# Substitutions in a nanobody modelled against a Methylocystaceae response regulator

The target was a response regulator from Methylocystaceae, possibly a single domain of it.

Target sequence: MSGNEPIRILVVEDEPAIAADLCFVVEEVGYEIGGTASSVDEALKLIEHEEIDGVILDANLRGSSSASVADALRAKKLPFFVLSGYLQRQLPEPLCGAPFLAKPYDQDELTSRILALARQ

Starting nanobody: QVQLVESGGGVVQPGRSLRLSCAASGFTDSNYYMGWYRQAPGKQRELVASISVKYGRTYYADSVKGRFTISRDNSKNTMYLQMNSLKPEDTAVYYCAKIDFDSRYPYTVVWGQGTQVTVSS

Backbone model:
Amino acid sequence: MSGNEPIRILVVEDEPAIAADLCFVVEEVGYEIGGTASSVDEALKLIEHEEIDGVILDANLRGSSSASVADALRAKKLPFFVLSGYLQRQLPEPLCGAPFLAKPYDQDELTSRILALARQ
Amino acid sequence: QVQLVESGGGVVQPGRSLRLSCAASGFTDSNYYMGWYRQAPGKQRELVASISVKYGRTYYADSVKGRFTISRDNSKNTMYLQMNSLKPEDTAVYYCAKIDFDSRYPYTVVWGQGTQVTVSS
Repeated sequence: MSGNEPIRILVVEDEPAIAADLCFVVEEVGYEIGGTASSVDEALKLIEHEEIDGVILDANLRGSSSASVADALRAKKLPFFVLSGYLQRQLPEPLCGAPFLAKPYDQDELTSRILALARQ
Repeated sequence: QVQLVESGGGVVQPGRSLRLSCAASGFTDSNYYMGWYRQAPGKQRELVASISVKYGRTYYADSVKGRFTISRDNSKNTMYLQMNSLKPEDTAVYYCAKIDFDSRYPYTVVWGQGTQVTVSS
């Protein structure tokens, strides 16, 4: 991590109220929003074309699994953690091996996971 | 079962105020979001304001910042949207929503039936 370059976080979440709250916490800890995505296709485009240092990845986007986004993140060695209302063991393989935050989460847990993205 | 009933909509002149209410029943979990969404004719439903019920953290769309205030009365399970300095572009059906986490899905949205707000001279 460069001392002069802000950490840029991609938020991948399809519910606007949840995405807005995640963005607030990211900015509260001093990181920047590198983008927001509400679908797999949108997330993949941002990962390919934007400067992103870490990702908050919802396990499910509009009823579809985000497993292919996790595959892309691993291929690019981009740190991420998974948000899910499912148990971790119920997730597809690309998602179940990542750091995990269960919904509903409290703010301290969310903040800790976000801060850890820069340390990976 | 969660039920949401909106009230307080109406027809008003530009610059005036309205307060929307959303009475909620049938739920006990405090770790969720409530919000106001609106849908103007021919447009997609958009988030206007939301509140994290557990933490009281609020969000406002840029188009309403400084004019609208979301609040909640815990004792009455009622959420409000105070809408000041109303403009014609605020004309829409306003929906109360509860965004809740459900073991079946990453989240569940329960919608009210909506209340019409019309701002015209």

All structures and effects on binding described here were computed from models of the complex, and none was measured.

1. The first design made Arg57Gly + Arg104Asn in the starting nanobody, the initial parent. Arg57 in CDR2 formed a salt bridge with target Asp21, lay against Phe24 and hydrogen-bonded to Gln107, while Arg104 in CDR3 grazed target Tyr86. The pair came out behind in the prediction, without a reliable pose. Losing the arginine's contacts at position 57 was a plausible cause, though the substitutions were not separated.

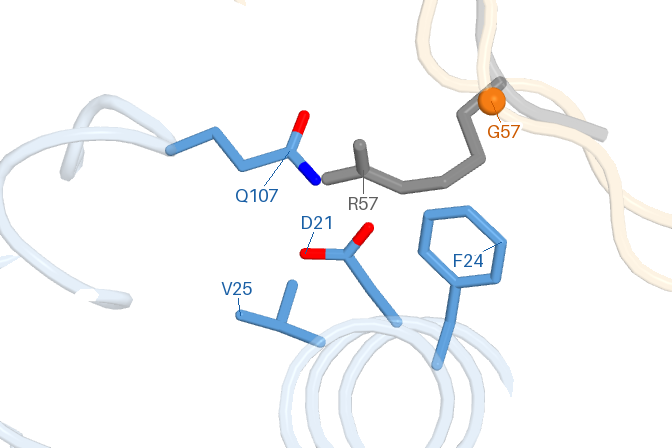
Arg57Gly near target Asp21, Phe24, Val25 and Gln107, with the old side chain gray, the new residue orange and the target blue. Each close-up shows one of several predicted models, with close polar atoms joined by dashes; the discussion ignores those that don't recur across predictions.

2. Arg57Ile + Ser103Tyr replaced the same arginine, along with a CDR3 serine that brushed target Gly85 and Tyr86. This was predicted to be strongly deleterious. No dependable pose emerged, but isoleucine cannot supply the polar bonds to target Asp21 and Gln107, and the tyrosine may have added unwelcome bulk.

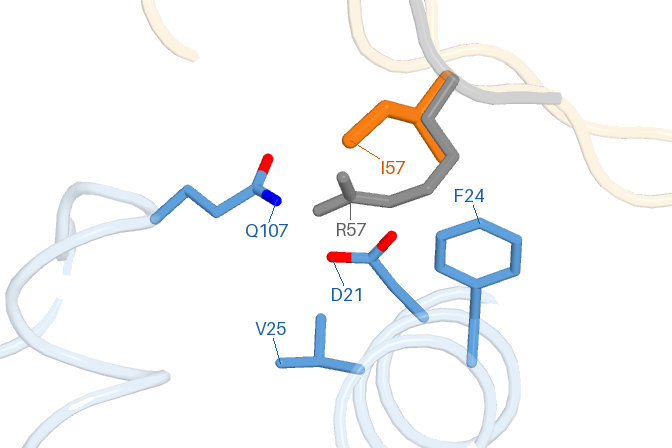
Arg57Ile laid onto the parent's pose, beside target Asp21, Phe24 and Gln107.

3. In Ser50Phe + Tyr105Val, the CDR2 serine had lightly touched target Ala17, and the CDR3 tyrosine had no consistent partner. The design fell behind the parent in the prediction, and its placement was uncertain. A phenyl ring may have been too large for the space beside target Ala17.

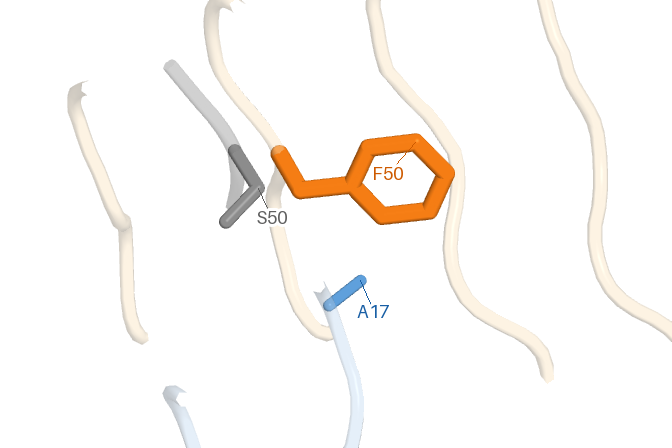
Ser50Phe beside target Ala17.

4. Tyr59Trp enlarged a CDR2 ring that rested on target Ala20. It was predicted to be deleterious. The new contacts could not be assigned, although this single change suggested that the larger indole fitted the target helix less well.

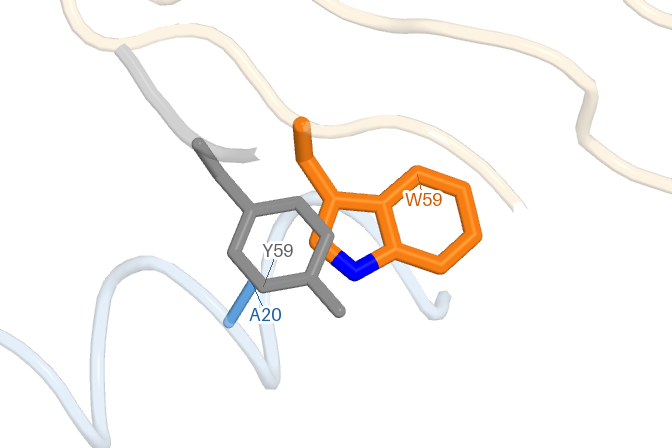
Tyr59Trp beside target Ala20.

5. Tyr105Gly + Pro106Gly changed two CDR3 neighbours, of which only the proline kept even a light contact, with target Tyr86. The design came out ahead in the prediction and became the parent. Gly105 skimmed target Asp58, Ser84, Gly85 and Lys103, Gly106 also brushed Lys103, and binder Tyr33 lost its hydrogen bond to target Tyr105. Such faint contacts hardly explained the gain; perhaps a slimmer, more flexible loop settled more easily against the target.

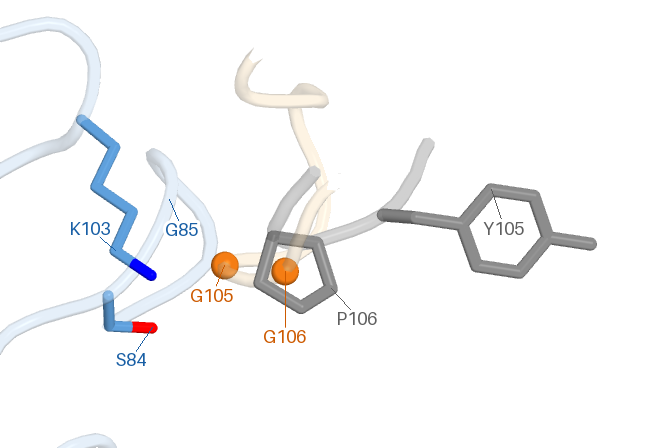
Tyr105Gly + Pro106Gly near target Ser84, Gly85 and Lys103, with the old binder laid onto the new pose.

6. Tyr55Pro replaced a CDR2 tyrosine that leaned on target Gln107 and hydrogen-bonded to its backbone. The prediction put it far behind, with no trustworthy pose. Proline has neither the reach nor the hydroxyl for those contacts, and it may also have distorted the loop.

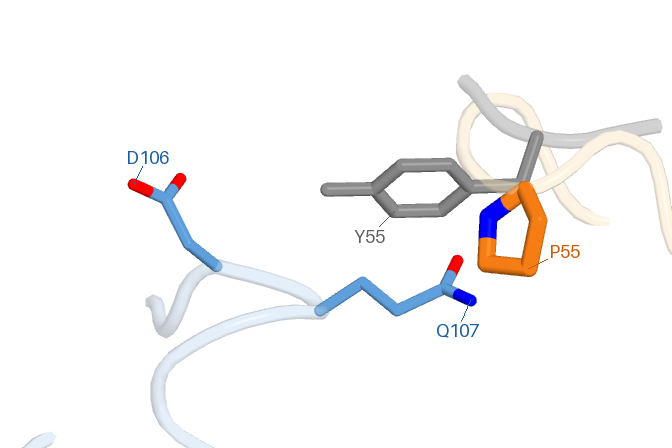
Tyr55Pro laid onto the parent's pose, near target Asp106 and Gln107.

7. Arg57Asn + Tyr107Lys altered the arginine facing target Asp21, Phe24 and Gln107, and a CDR3 tyrosine that hydrogen-bonded to target Asp14 and lay against Asp14, Glu15 and Ile18. The pair was predicted to be beneficial and was carried forward. Asn57 hydrogen-bonded to target Asp21 and Gln107 and still met Phe24, so it kept all three partners without a charge. Lys107 formed salt bridges with target Glu13, Asp14 and Asp58 and packed along Glu13, Glu15 and Ile18. Elsewhere, binder Tyr33 regained its bond to target Tyr105, Tyr55 bonded to target Asp106, and Ile99 reached target Ala17. Placing a positive charge in the acidic cluster probably helped, despite the like charge of target Lys103 nearby, but neither substitution was tested alone.

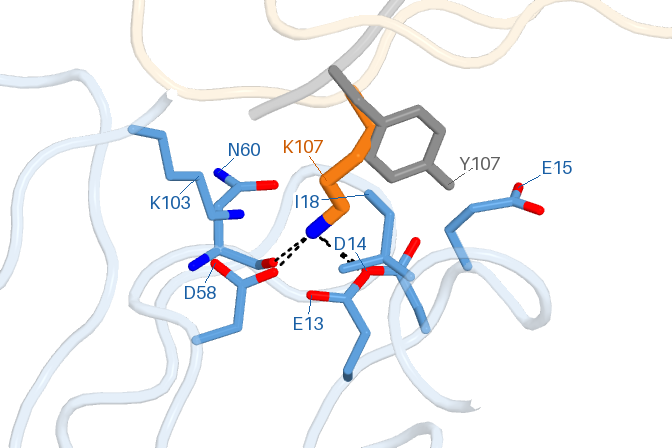
Tyr107Lys among target Glu13, Asp14, Glu15, Ile18, Asp58 and Lys103.

8. Tyr59Phe + Ile99Asp removed the hydroxyl from the ring on target Ala20 and replaced a CDR3 isoleucine nestled against target Glu15, Ala17 and Ile18. The design came out far behind in the prediction and could not be placed reliably. Aspartate likely sacrificed nonpolar packing and repelled target Glu15, although the missing hydroxyl could also have mattered.

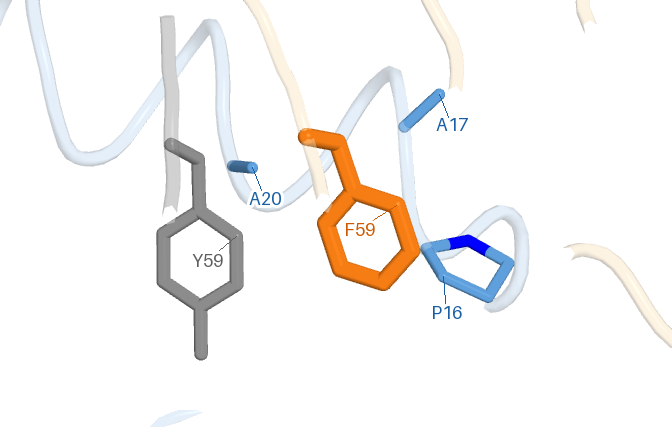
Tyr59Phe near target Pro16, Ala17 and Ala20.

9. Tyr55Ser + Asn57Thr came next, both in CDR2. Tyr55 had hydrogen-bonded to target Asp106 and the Gln107 backbone, while Asn57 engaged target Asp21, Phe24 and Gln107. The predicted effect was strongly deleterious, and the pose was unresolved. Both replacements can form hydrogen bonds, but they may have been too short to reach the same partners.

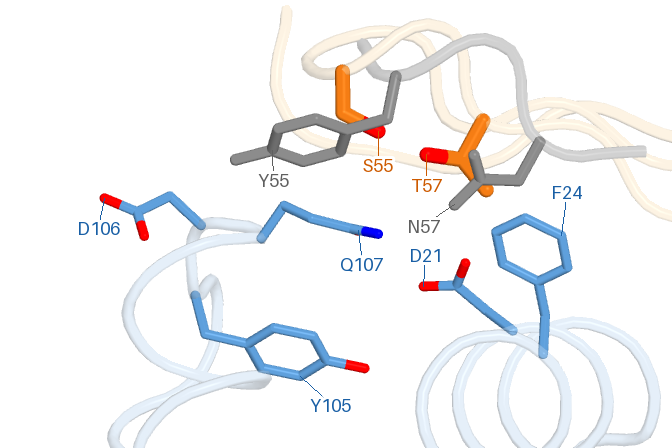
Tyr55Ser + Asn57Thr near target Asp21, Phe24, Asp106 and Gln107.

10. Tyr55Gly alone removed the side chain facing target Asp106 and Gln107. It landed far behind the parent in the prediction, with no credible pose. Together with the proline result, this suggested that the tyrosine's packing and hydrogen bonds mattered, since neither a rigid nor a flexible residue could stand in for it.

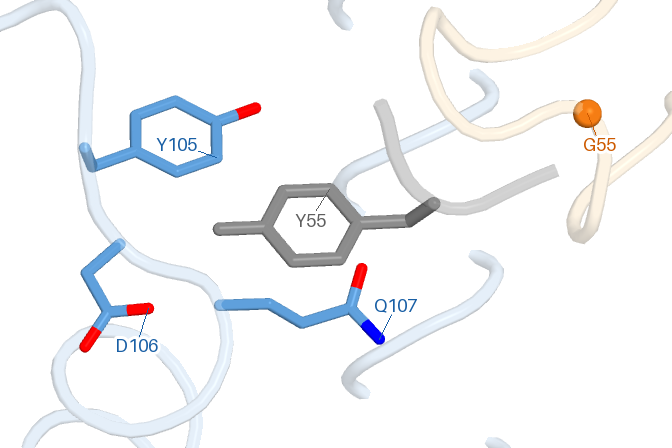
Tyr55Gly laid onto the parent's pose, near target Tyr105, Asp106 and Gln107.

11. Ser52Lys + Lys107Tyr changed a CDR2 serine that grazed target Asp21 and restored tyrosine where lysine had bridged target Glu13, Asp14 and Asp58. The combination was predicted to be highly deleterious, leaving the new contacts uncertain. Losing those salt bridges was a likely cause, and the long Lys52 might also have crowded the interface.

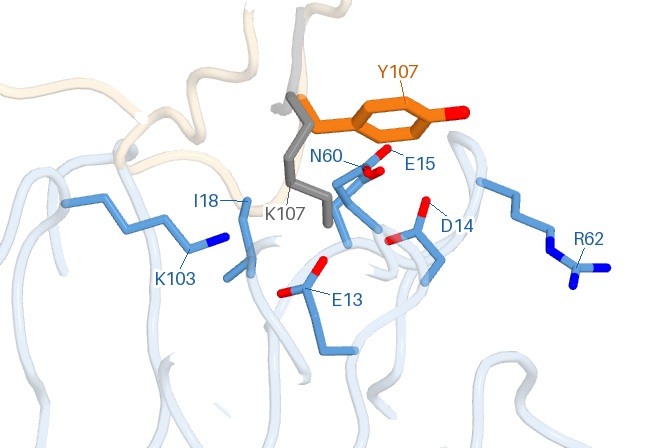
Lys107Tyr laid onto the parent's pose, near target Glu13, Asp14, Glu15, Ile18 and Lys103.

12. Asn31Arg + Arg104Trp replaced a CDR1 asparagine bonded to the backbone of target Tyr105 and the CDR3 arginine that skimmed target Gly85 and Tyr86. This design trailed far behind in the prediction. With no reliable pose, contacts offered no explanation, though either bulky newcomer might have been hard to accommodate.

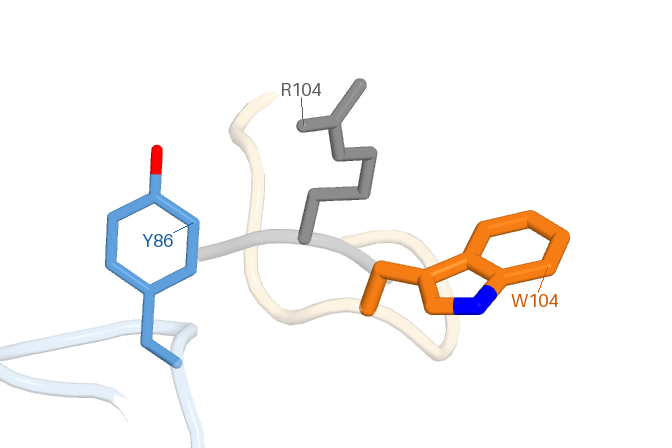
Arg104Trp beside target Tyr86.

13. Asn31Ser + Arg104Gln revisited the same two residues, with their backbone bond and glancing contacts. It was predicted to be roughly neutral, and the parent was retained. Ser31 had no steady partner, Gln104 brushed target Tyr86, and binder Ile99 lost contact with target Ala17. Apparently neither original side chain was essential, and smaller polar residues were tolerated.

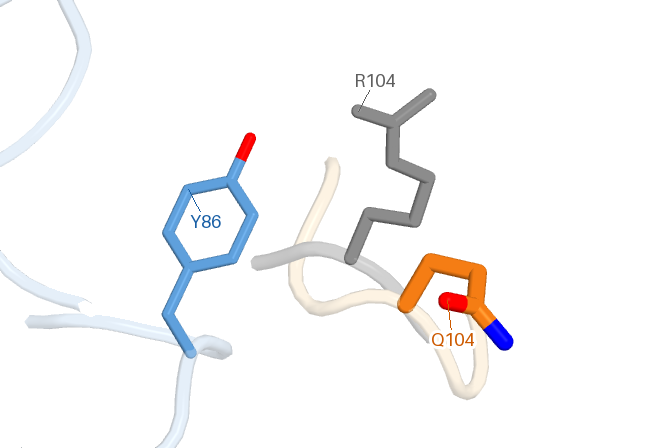
Arg104Gln beside target Tyr86.

14. Asn57Met + Gly105Trp exchanged the amide bonded to target Asp21 and Gln107 and a CDR3 glycine lightly touching target Gly85 and Tyr86. The prediction placed it far behind and gave no firm pose. Methionine would be unlikely to reproduce the amide's hydrogen bonds, and tryptophan may have obstructed the loop's approach.

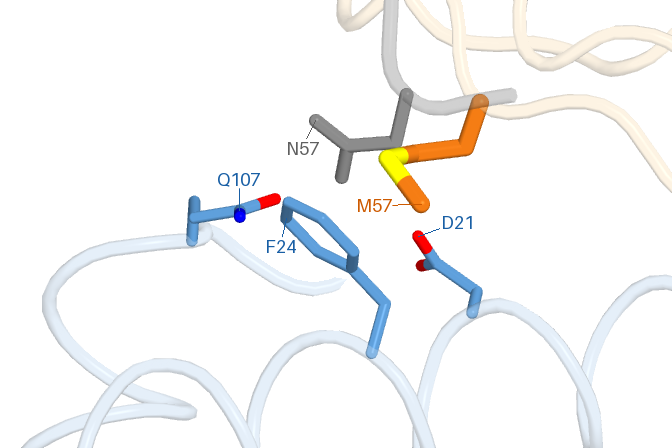
Asn57Met near target Asp21, Phe24 and Gln107.

15. Phe101Asp replaced a CDR3 ring that lay against target Ile18, Lys103 and Pro104. Predicted to be beneficial, this design became the parent. Asp101 kept contact with target Ile18 and Lys103 and added a salt bridge to that lysine. Binder Tyr55 gained packing against target Asp106, while binder Asn31 and Tyr33 lost their hydrogen bonds to target Tyr105. The new charge pair probably outweighed those losses, and it may also have eased repulsion between target Lys103 and binder Lys107.

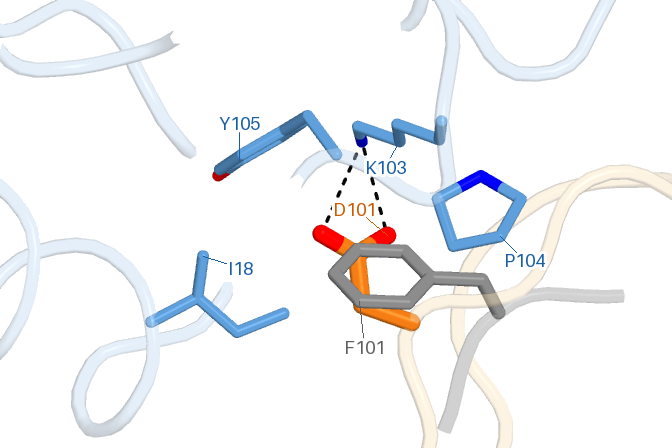
Phe101Asp near target Ile18, Lys103, Pro104 and Tyr105.

16. Ile99His + Lys107Trp changed the isoleucine on target Glu15, Ala17 and Ile18 and the lysine in the acidic cluster, which by then also bonded to the backbone of target Asn60. The design came out far behind in the prediction. His99 met only target Ala17, and Trp107 lay against target Ile18, Lys103 and Pro104 with no salt bridges. Binder Asp101 traded target Ile18 for Pro104, framework Tyr37 lost its bond to target Glu15, and Tyr55 lost its packing against target Asp106. Aromatic contacts seemingly could not make up for the lost charge pairs and aliphatic fit.

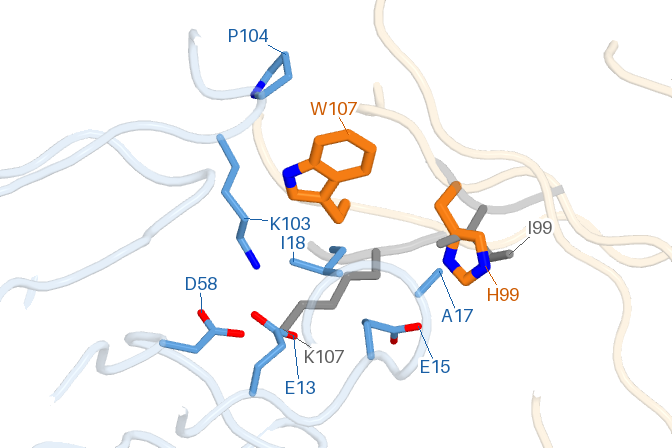
Ile99His + Lys107Trp among target Glu13, Glu15, Ala17, Ile18, Asp58, Lys103 and Pro104.

17. Tyr55Val + Asp101Leu replaced the tyrosine on target Asp106 and Gln107 and the aspartate paired with target Lys103. It was predicted to be strongly deleterious. Val55 still touched target Gln107 but lacked the backbone bond and the Asp106 contact. Leu101 met target Ile18 and Lys103 without a salt bridge, and binder Tyr37 lost its packing against target Pro16. Nonpolar contact alone appeared insufficient, though the cost could not be divided between the two sites.

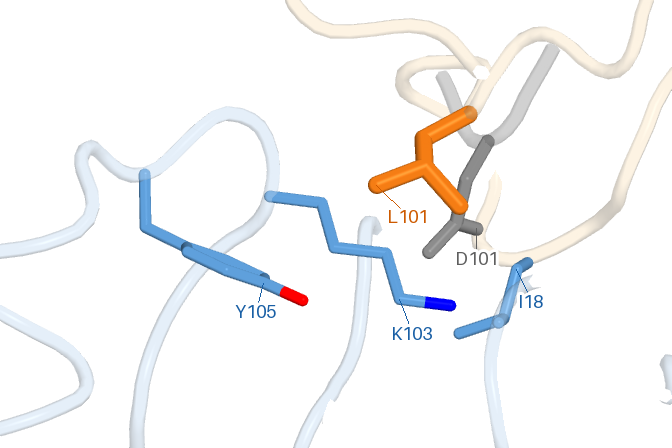
Asp101Leu near target Ile18, Lys103 and Tyr105.

The best overall was design 15, carrying Arg57Asn + Phe101Asp + Tyr105Gly + Pro106Gly + Tyr107Lys. It came out far ahead of the starting nanobody in the prediction, and its interface was modelled with moderate confidence.

Final nanobody: QVQLVESGGGVVQPGRSLRLSCAASGFTDSNYYMGWYRQAPGKQRELVASISVKYGNTYYADSVKGRFTISRDNSKNTMYLQMNSLKPEDTAVYYCAKIDDDSRGGKTVVWGQGTQVTVSS

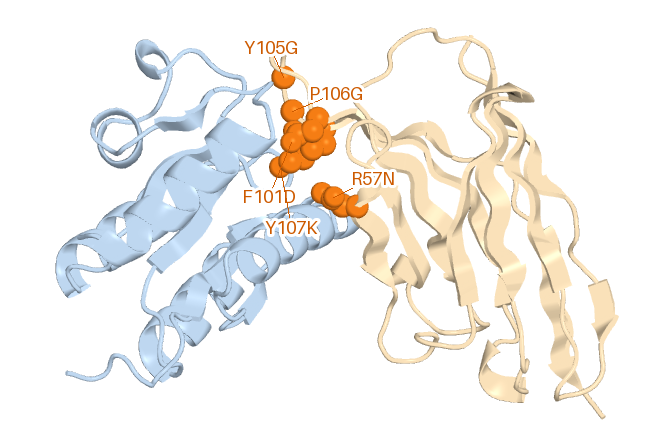
The final complex, with the target pale blue, the binder pale orange and the side chains that differ from the start as orange spheres.

Against this target, the predictions favored a CDR3 that matched the local charges: lysine at binder position 107 for target Glu13, Asp14 and Asp58, and aspartate at 101 for target Lys103. Alongside these they favored aliphatic Ile99 against target Glu15, Ala17 and Ile18, and glycines at binder positions 105 and 106. In CDR2 they preferred tyrosine at 55 for packing and hydrogen bonding, tyrosine at 59 over target Ala20, and a polar residue at 57, such as asparagine, able to bond to both target Asp21 and Gln107. Binder Tyr33, Tyr37 and Leu47 also supported the modelled interface but were never varied, while positions 31 and 104 tolerated smaller polar residues.

The predictions disfavored replacing binder Tyr55 with a small residue or enlarging Tyr59. On the less direct evidence of paired substitutions, they also argued against losing the hydrogen bonds at 57, putting polar residues at 99 or aromatic ones at 107, and adding bulk at 31, 50, 52 or 103 to 105.